# A minibinder against a helix of Bacillus subtilis YycE

The starting design is an 88-residue helical minibinder that sits against one helix of YycE, an uncharacterized protein from Bacillus subtilis. Nothing here rests on measurement: every structure and every effect on binding is predicted.

Target sequence: MGKRFSSFQAAQIRIARPTGQLDEIIRFYEEGLCLKRIGEFSQHNGYDGVMFGLPHADYHLEFTQYEGGSTAPVPHPDSLLVFYVPNAVELAAITSKLKHMGYQEVESENPYWSNGGVTIEDPDGWRIVFMNSKGISGK

Starting design: MSRRALDKLAEELEKRKLSKPVVEIIAFTATGIMEALSSMLAKMSPEEKRRNIDAALAVLDEIGDTDDEDLREMIEEMMEVLRERRRQ

A model of the two together, with the target as the first chain:
Amino acid sequence: MGKRFSSFQAAQIRIARPTGQLDEIIRFYEEGLCLKRIGEFSQHNGYDGVMFGLPHADYHLEFTQYEGGSTAPVPHPDSLLVFYVPNAVELAAITSKLKHMGYQEVESENPYWSNGGVTIEDPDGWRIVFMNSKGISGK
Amino acid sequence: MSRRALDKLAEELEKRKLSKPVVEIIAFTATGIMEALSSMLAKMSPEEKRRNIDAALAVLDEIGDTDDEDLREMIEEMMEVLRERRRQ
Repeated sequence: MGKRFSSFQAAQIRIARPTGQLDEIIRFYEEGLCLKRIGEFSQHNGYDGVMFGLPHADYHLEFTQYEGGSTAPVPHPDSLLVFYVPNAVELAAITSKLKHMGYQEVESENPYWSNGGVTIEDPDGWRIVFMNSKGISGK
Repeated sequence: MSRRALDKLAEELEKRKLSKPVVEIIAFTATGIMEALSSMLAKMSPEEKRRNIDAALAVLDEIGDTDDEDLREMIEEMMEVLRERRRQ
């Protein structure tokens, strides 16, 4: 066993979100964030989908588009995906790239994220934070 | 480009007060995002482009005076890219 047990163990984590604009989402996450496409499917029970991972992460993002149209909820401004990027050169590069691609930097709802962080909306209005920090202590 | 050299570059840049365009030029060059670098430079006037590239080159030359071989090699490659873009 080896690791400290806290509640349960998961082999993998998926965060799945619907979209009405899968191609625009792919442009943001694959071209923009340079996330690796780790899976995809088309016309599976009426859905097209794509999955994106990170090299050193146990999670991946899945985006699906239903053939009959997707009604994504309007995202709350505090509904965040946060990347802790301790290297300021990498943070500047990725955030500036996204802005040059035409994606909008927005003021964070919680001012905590404005101190060292950059908040950018994805094509569906979901907020992505790039925070210049190592994250929570103990890493 | 090595992760360690990128970490050292970030440390060296933090010691300095640099304008936003100079930081962005260095960041795109260090990470190899050349399309963004080209797009950024194309939006500048010729005078702005020269001024910002020269400022970036001056900073890189200073950081490149180091005994860290990986950092020095990365800096030399970055400066070669920027000198070429300056001529365009």

Binder helix 1 covers the beginning of the target helix. Its Arg3 forms a salt bridge with target Glu90, Leu6 and Asp7 hydrogen-bond to target Asn87 (Leu6 through a backbone bond), and Leu6 and Ala10 rest against target Val89.

Binder helix 2 and the following loop cover the rest. Ala27, Thr31 and Ile33 gather around target Ala93, Glu24 hydrogen-bonds to target Ser96, and Phe28 lies across target Ala93, Ser96, Lys97 and His100. At the edges, binder Lys20 is near target Lys99, and binder Glu35 is near target Glu31.

## The face around target Val89 and Ala93

Round 1. After A27Y/F28W/A30H, the binder is predicted to show a large loss in affinity relative to the starting design, which remains the incumbent, the best design so far. The variant cannot be placed reliably on the target. Binder Ala27 ordinarily fits against target Val89, Ala92 and Ala93, with Ala30 just brushing that valine. I suspect so close an approach leaves no room for bigger rings, though none of the three changes can be blamed individually.

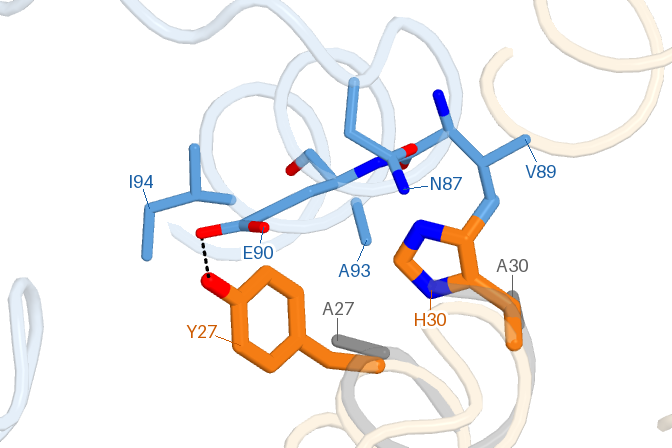
A27Y and A30H with the old binder overlaid on the new pose, showing old side chains in gray, new ones in orange, and target Asn87, Val89, Glu90, Ala93 and Ile94 in blue. Each close-up shows one of several predicted models, with close polar atoms joined by dashes; the text counts only contacts that most of the models share.

Round 2. The K17P/L71F variant's predicted binding roughly parallels the incumbent's, and it is not kept. Binder position 17 is in a loop and 71 is in helix 5, and neither engages the target consistently before or after. Binder Ala27 slips off target Ala92 at no evident cost.

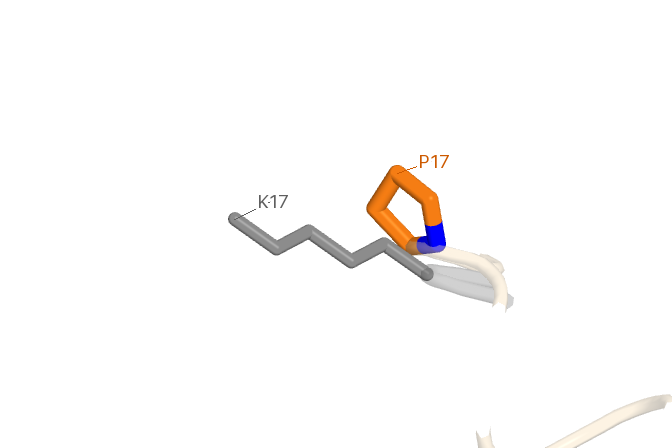
K17P, with no target residue near enough to draw.

Round 3. For predicted binding, R3Y/L6M/E24Y/S39H is very harmful, and the incumbent stays. No trustworthy arrangement of the complex emerges. Tyrosine cannot reproduce binder Arg3's salt bridge to target Glu90, and it is much bulkier than binder Glu24 beside target Ser96. Methionine alters the shape offered to target Val89, while histidine replaces a serine that only grazes target His100. Any of these could contribute.

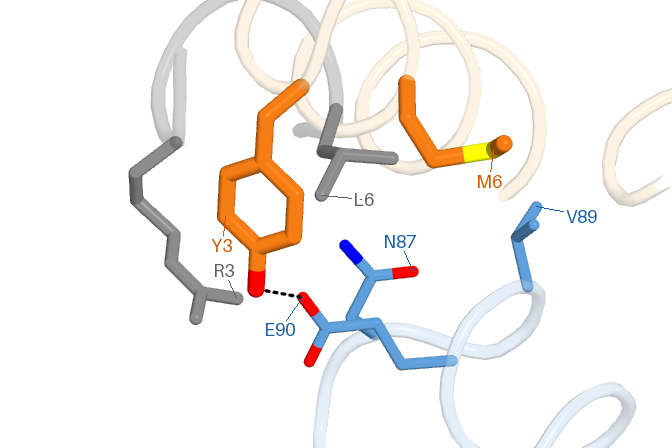
L6M and R3Y beside target Asn87, Val89 and Glu90.

Round 4. Relative to the incumbent, R3Q/M40A makes a slightly better predicted binder, and both changes are carried forward. Binder Gln3 hydrogen-bonds to target Glu90 in place of the salt bridge, so that charge pair appears dispensable. On binder helix 3, Ala40 skims target His100, much as methionine does. These contacts do not explain the small gain.

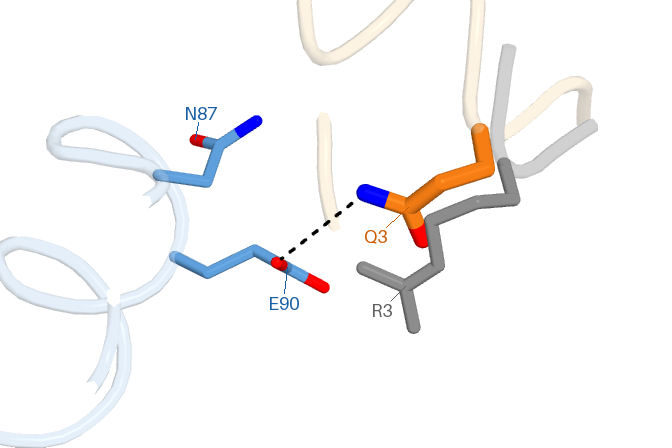
R3Q with target Asn87 and Glu90.

Round 5. The L6F/F28L form is predicted to grip the target far less tightly and is dropped. It has no dependable docking geometry. In the incumbent, binder Leu6 meets target Val89, and the Phe28 ring spans the target helix from Ala93 to His100. Both replacements are hydrophobic, which suggests that shape matters at one or both positions.

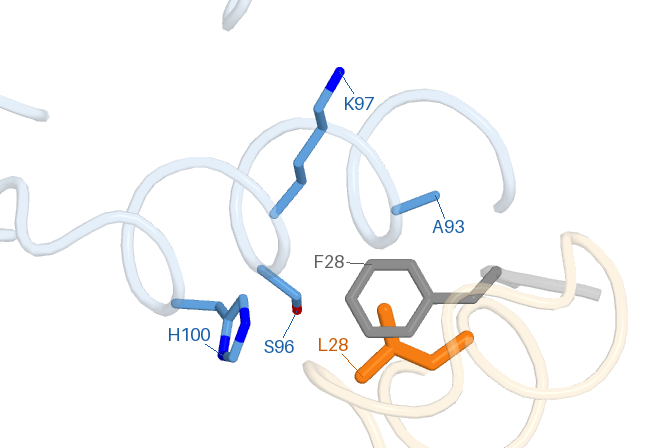
F28L with target Ala93, Ser96, Lys97 and His100.

Round 6. The model says E24S/F28S greatly weakens the interface, so the incumbent stands. There, binder Glu24 hydrogen-bonds to target Ser96 and His100, both of which binder Phe28 also touches. The variant's position is uncertain, but serines are probably too short to supply either the glutamate's reach or the ring's buried surface.

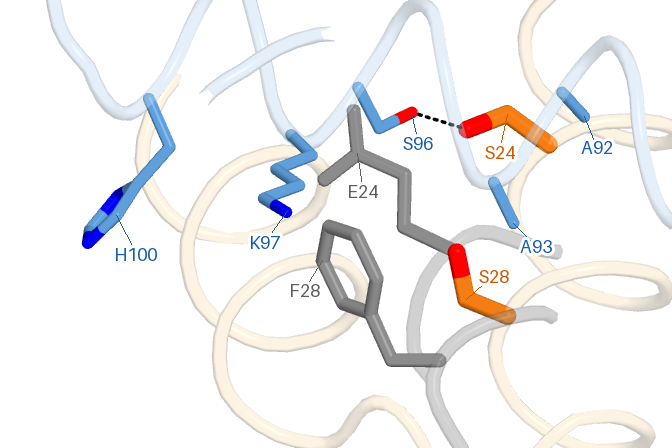
F28S and E24S with target Ala92, Ala93, Ser96, Lys97 and His100.

## Target Lys99 and His100, and the adjoining face

Round 7. After K8R/K43R, the binder is expected to show about the same affinity as the incumbent, which is retained. Binder position 8 has no lasting target contact either way. Binder Lys43 hydrogen-bonds to target His100, and Arg43 bonds to that residue's backbone, so either long, positively charged donor seems to serve.

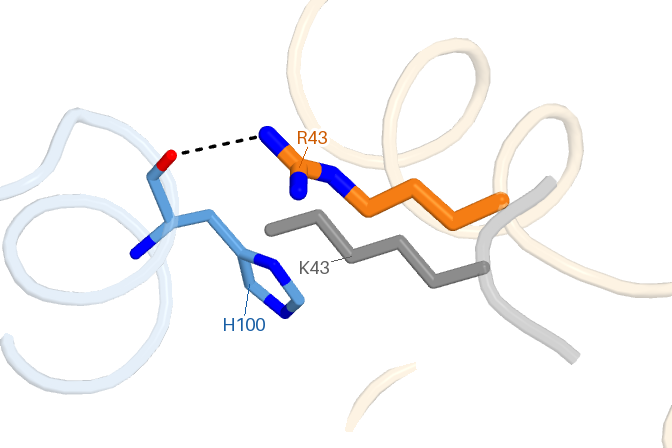
K43R with target His100.

Round 8. In predicted binding, the L6T/A27W variant falls far short of the incumbent and is discarded. The model cannot settle on where it sits. Threonine shortens the binder side chain covering target Val89, and tryptophan replaces an alanine tucked against target Ala92 and Ala93. Crowding at binder position 27 would fit round 1 too, although neither round tests it alone.

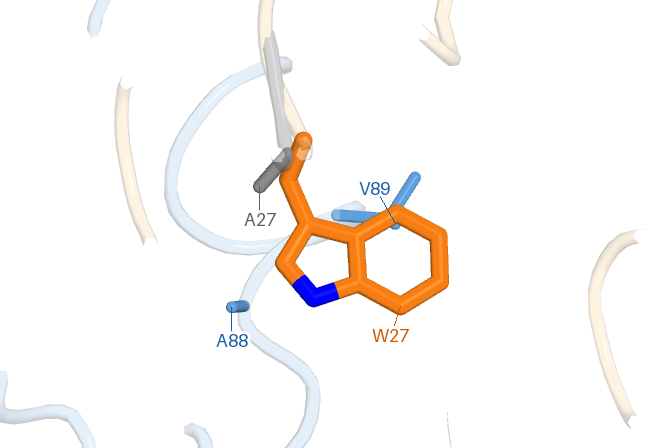
A27W with target Ala88 and Val89, the old binder superimposed on the new pose.

Round 9. For computed binding, R51A/E62A/E73A/R86F is essentially inconsequential, and the changes are left behind. All lie on binder helices 4 and 5, without persistent target contacts in either form. Elsewhere, binder Ala40 settles against target His100, while binder Ala10 and Ile33 lose touch with target Val89 and Lys97, respectively.

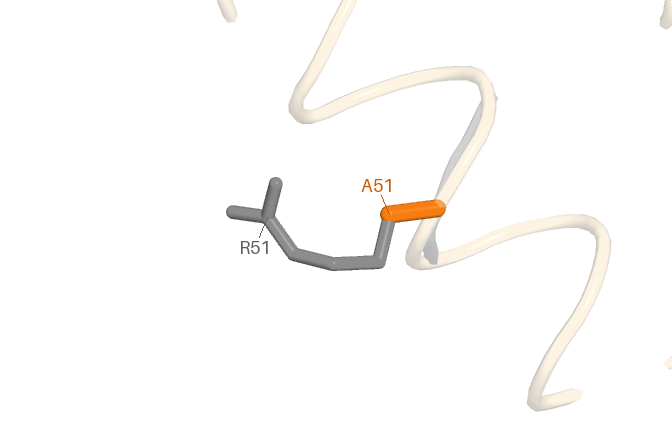
R51A, with no target residue within drawing distance.

Round 10. Relative to the incumbent, K20E/V81I makes a better predicted binder, and this variant takes over. Binder Lys20 puts a positive charge near target Lys99, whereas Glu20 offers the opposite charge, though it makes only glancing contact here. Position 81, on binder helix 5, stays out of the interface. Relief of repulsion is the likeliest explanation, but the two changes are never separated.

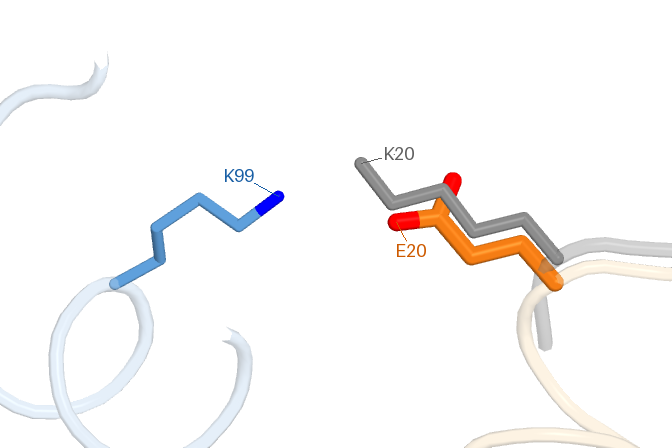
K20E with target Lys99.

Round 11. The Q3N/K43Y form is expected to grip the target less tightly, and it is not adopted. Binder Gln3 by now only brushes target Asn87 and Glu90, and the shorter asparagine keeps no regular contact. Binder Tyr43 gives up the lysine's hydrogen bond to target His100, and binder Thr31 comes off target Glu90. The loss may reflect loosening at both ends of the site.

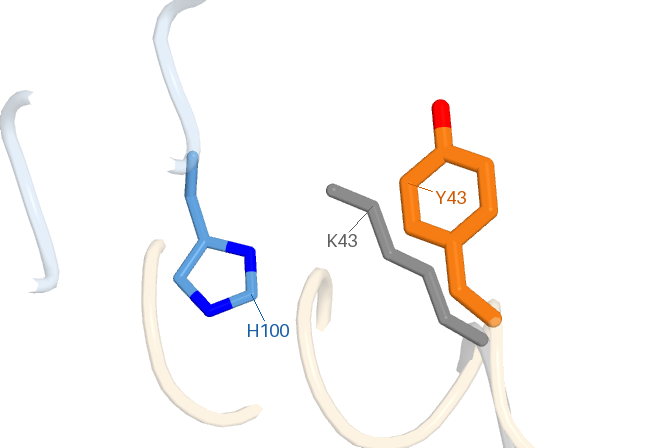
K43Y with target His100.

Round 12. According to the model, A10S/E24H/A30N/K43H severely weakens the interface, leaving the incumbent in place. No credible bound arrangement is found. Two binder alanines near target Val89 become polar, while histidines replace binder Glu24 and Lys43, both hydrogen-bond partners of target His100. Poorer nonpolar packing and lost hydrogen bonds are each plausible causes.

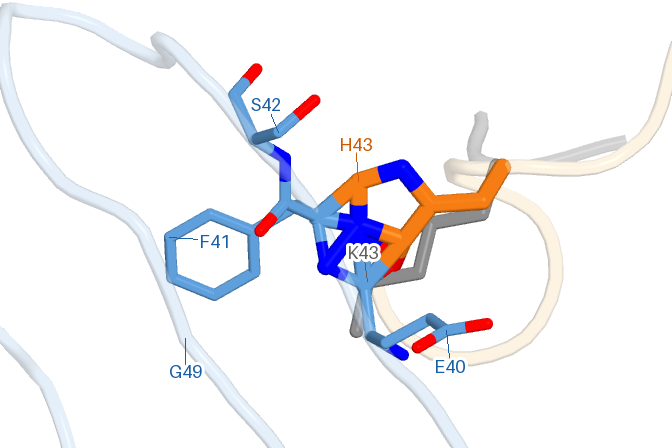
K43H with target Glu40, Phe41, Ser42 and Gly49, the old binder overlaid on the new pose.

## Binder helix 1 and target Asn87

Round 13. After Q3N/L6Y/E24H, the binder is predicted to suffer a large loss in affinity, and the incumbent is unchanged. The new contacts cannot be read because the placement is unreliable. Besides shortening the marginal Gln3, the changes put rings where binder Leu6 meets target Val89 and Glu90 and where binder Glu24 bonds to target Ser96 and His100. Both sites may be selective about shape.

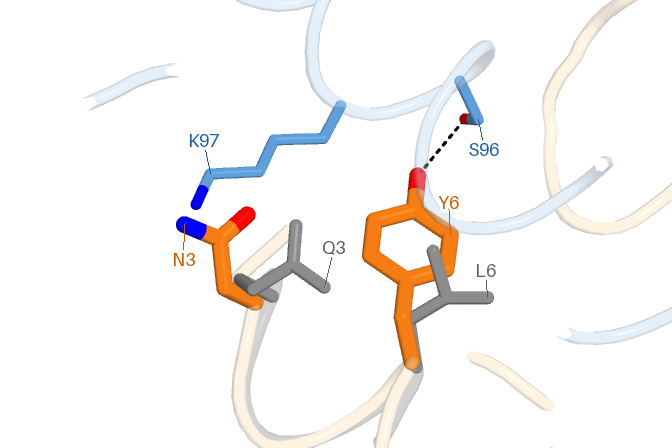
L6Y and Q3N with target Ser96 and Lys97, the old binder superimposed on the new pose.

Round 14. The D7G/K43L variant greatly underperforms the incumbent in modelled binding and is set aside. Binder Gly7 and Leu43 barely reach target Asn87 and His100, respectively, and the hydrogen bonds from those positions disappear. Binder Leu9 replaces Leu6 against target Val89, binder Gln3 regains its bond to target Glu90, and binder Glu35 approaches the like-charged target Glu31. I read this as a loss of polar anchors at both ends, perhaps compounded by glycine destabilizing helix 1.

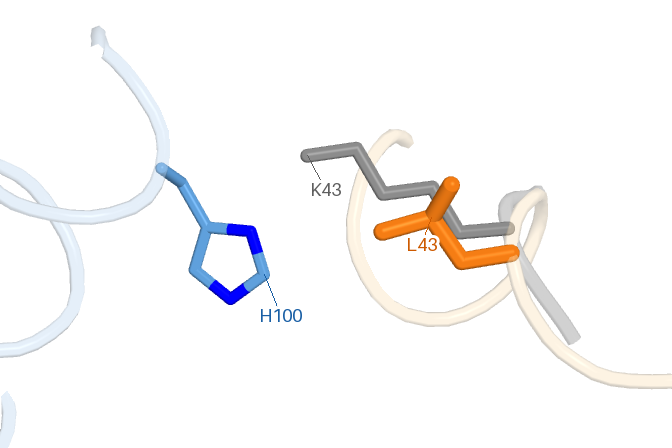
K43L with target His100.

Round 15. For predicted binding, E14K/S38A/E80R is slightly beneficial, and it becomes the incumbent. Binder Glu14 lightly touches target Ala88 and Asn132, whereas Lys14 has no stable partner on the target. Nor do binder positions 38 and 80, before or after. The contacts offer no clear reason for the gain.

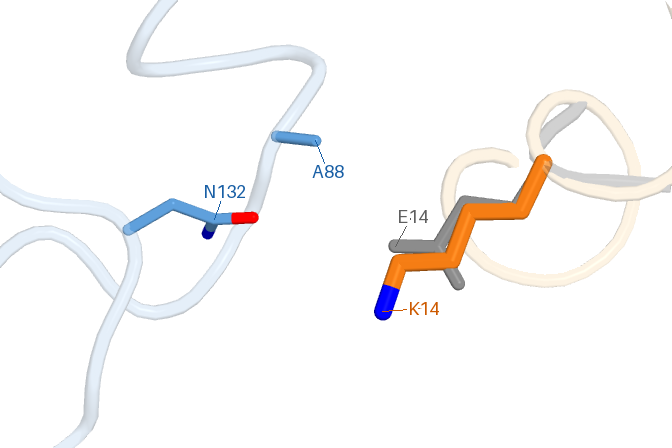
E14K with target Ala88 and Asn132.

## Around target Lys97

Round 16. Relative to the incumbent, I33M/A36D/D61A/I63V yields a better predicted binder, and all four changes are kept. In the binder loop, Ile33 at this stage touches only target Lys97, while the more flexible Met33 also reaches target Ala93. On binder helix 3, Asp36 turns alanine's faint contact with that lysine into close packing and a salt bridge. Binder Glu24 and Ala27 also close against target His100 and Val89, respectively. Binder positions 61 and 63 remain outside the interface, so 33 and 36 are the likelier contributors.

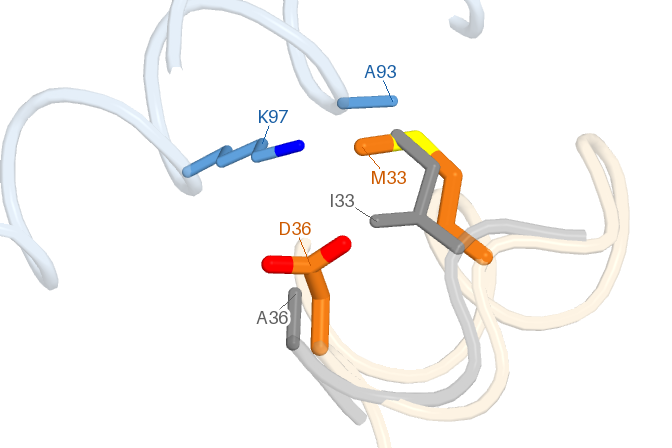
I33M and A36D with target Ala93 and Lys97.

Round 17. The D36A/A40L form is predicted to grip the target about as tightly, so the incumbent stays. Binder Ala36 loses the salt bridge to target Lys97, and Leu40 makes less contact with target His100 than alanine does. That histidine also loses its packing with binder Phe28 and its backbone bond from binder Lys43, and a salt bridge now present between binder Glu20 and target Lys99 breaks. In return, binder Glu24 bonds to target Ser96 and binder Met33 reaches target Ile94. Asp36 therefore looks dispensable in this setting, which hints at a role for Met33 in round 16 without establishing one.

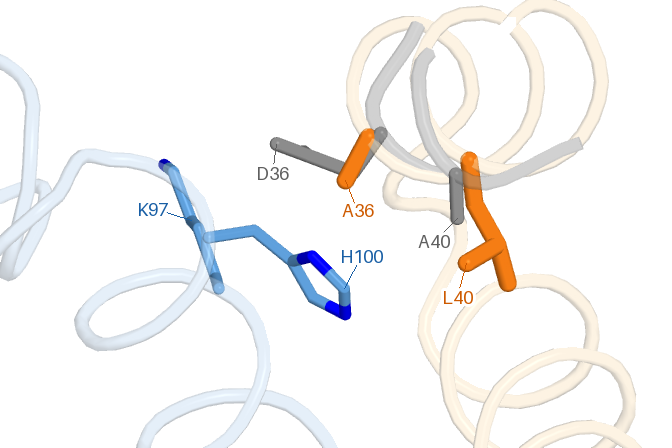
D36A and A40L with target Lys97 and His100.

## The interface as a whole

The best design is the one from round 16, predicted to bind far better than the start. It accumulates R3Q/M40A, K20E/V81I, E14K/S38A/E80R and I33M/A36D/D61A/I63V, and its interface is modelled with confidence.

Final design: MSQRALDKLAEELKKRKLSEPVVEIIAFTATGMMEDLASALAKMSPEEKRRNIDAALAVLAEVGDTDDEDLREMIEEMMRILRERRRQ

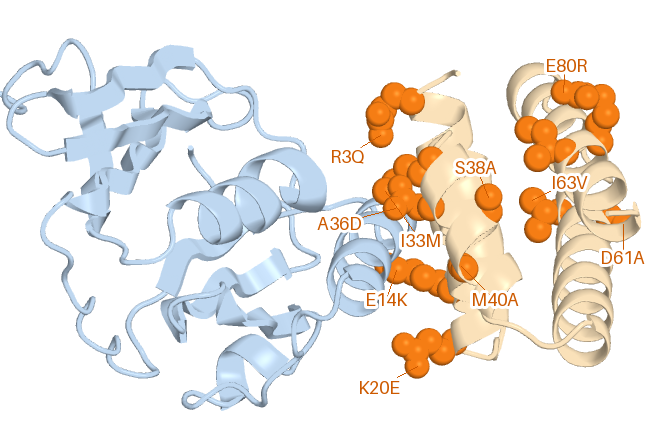
The final complex, with the target in pale blue, the binder in pale orange, and side chains that differ from the start as orange spheres.

The predictions favor a close-fitting, largely nonpolar cover for the target helix. Binder Leu6, Leu9 and Ala10 surround target Val89, a small Ala27 lies against target Val89, Ala92 and Ala93, and the Phe28 ring stretches from target Ala93 to His100. Binder Thr31 and Met33 complete the packing around target Ala93.

Around that core they favor polar side chains of suitable reach: binder Asp7 for target Asn87, binder Glu24 for target Ser96 and His100, and lysine or arginine at binder position 43 for the same histidine. An acid at binder position 20 appears to suit target Lys99. Binder Asp36 can pair with target Lys97, but that bridge seems optional, as does one from binder position 3 to target Glu90.

The predictions disfavor combinations that enlarge binder Ala27 or Ala30, replace Leu6, Glu24 or Phe28, or remove the hydrogen bonds at positions 7 and 43. Since those changes always come with others, their individual costs remain uncertain. The favored course is to preserve the central fit and its polar anchors while adjusting charge and packing at the rim.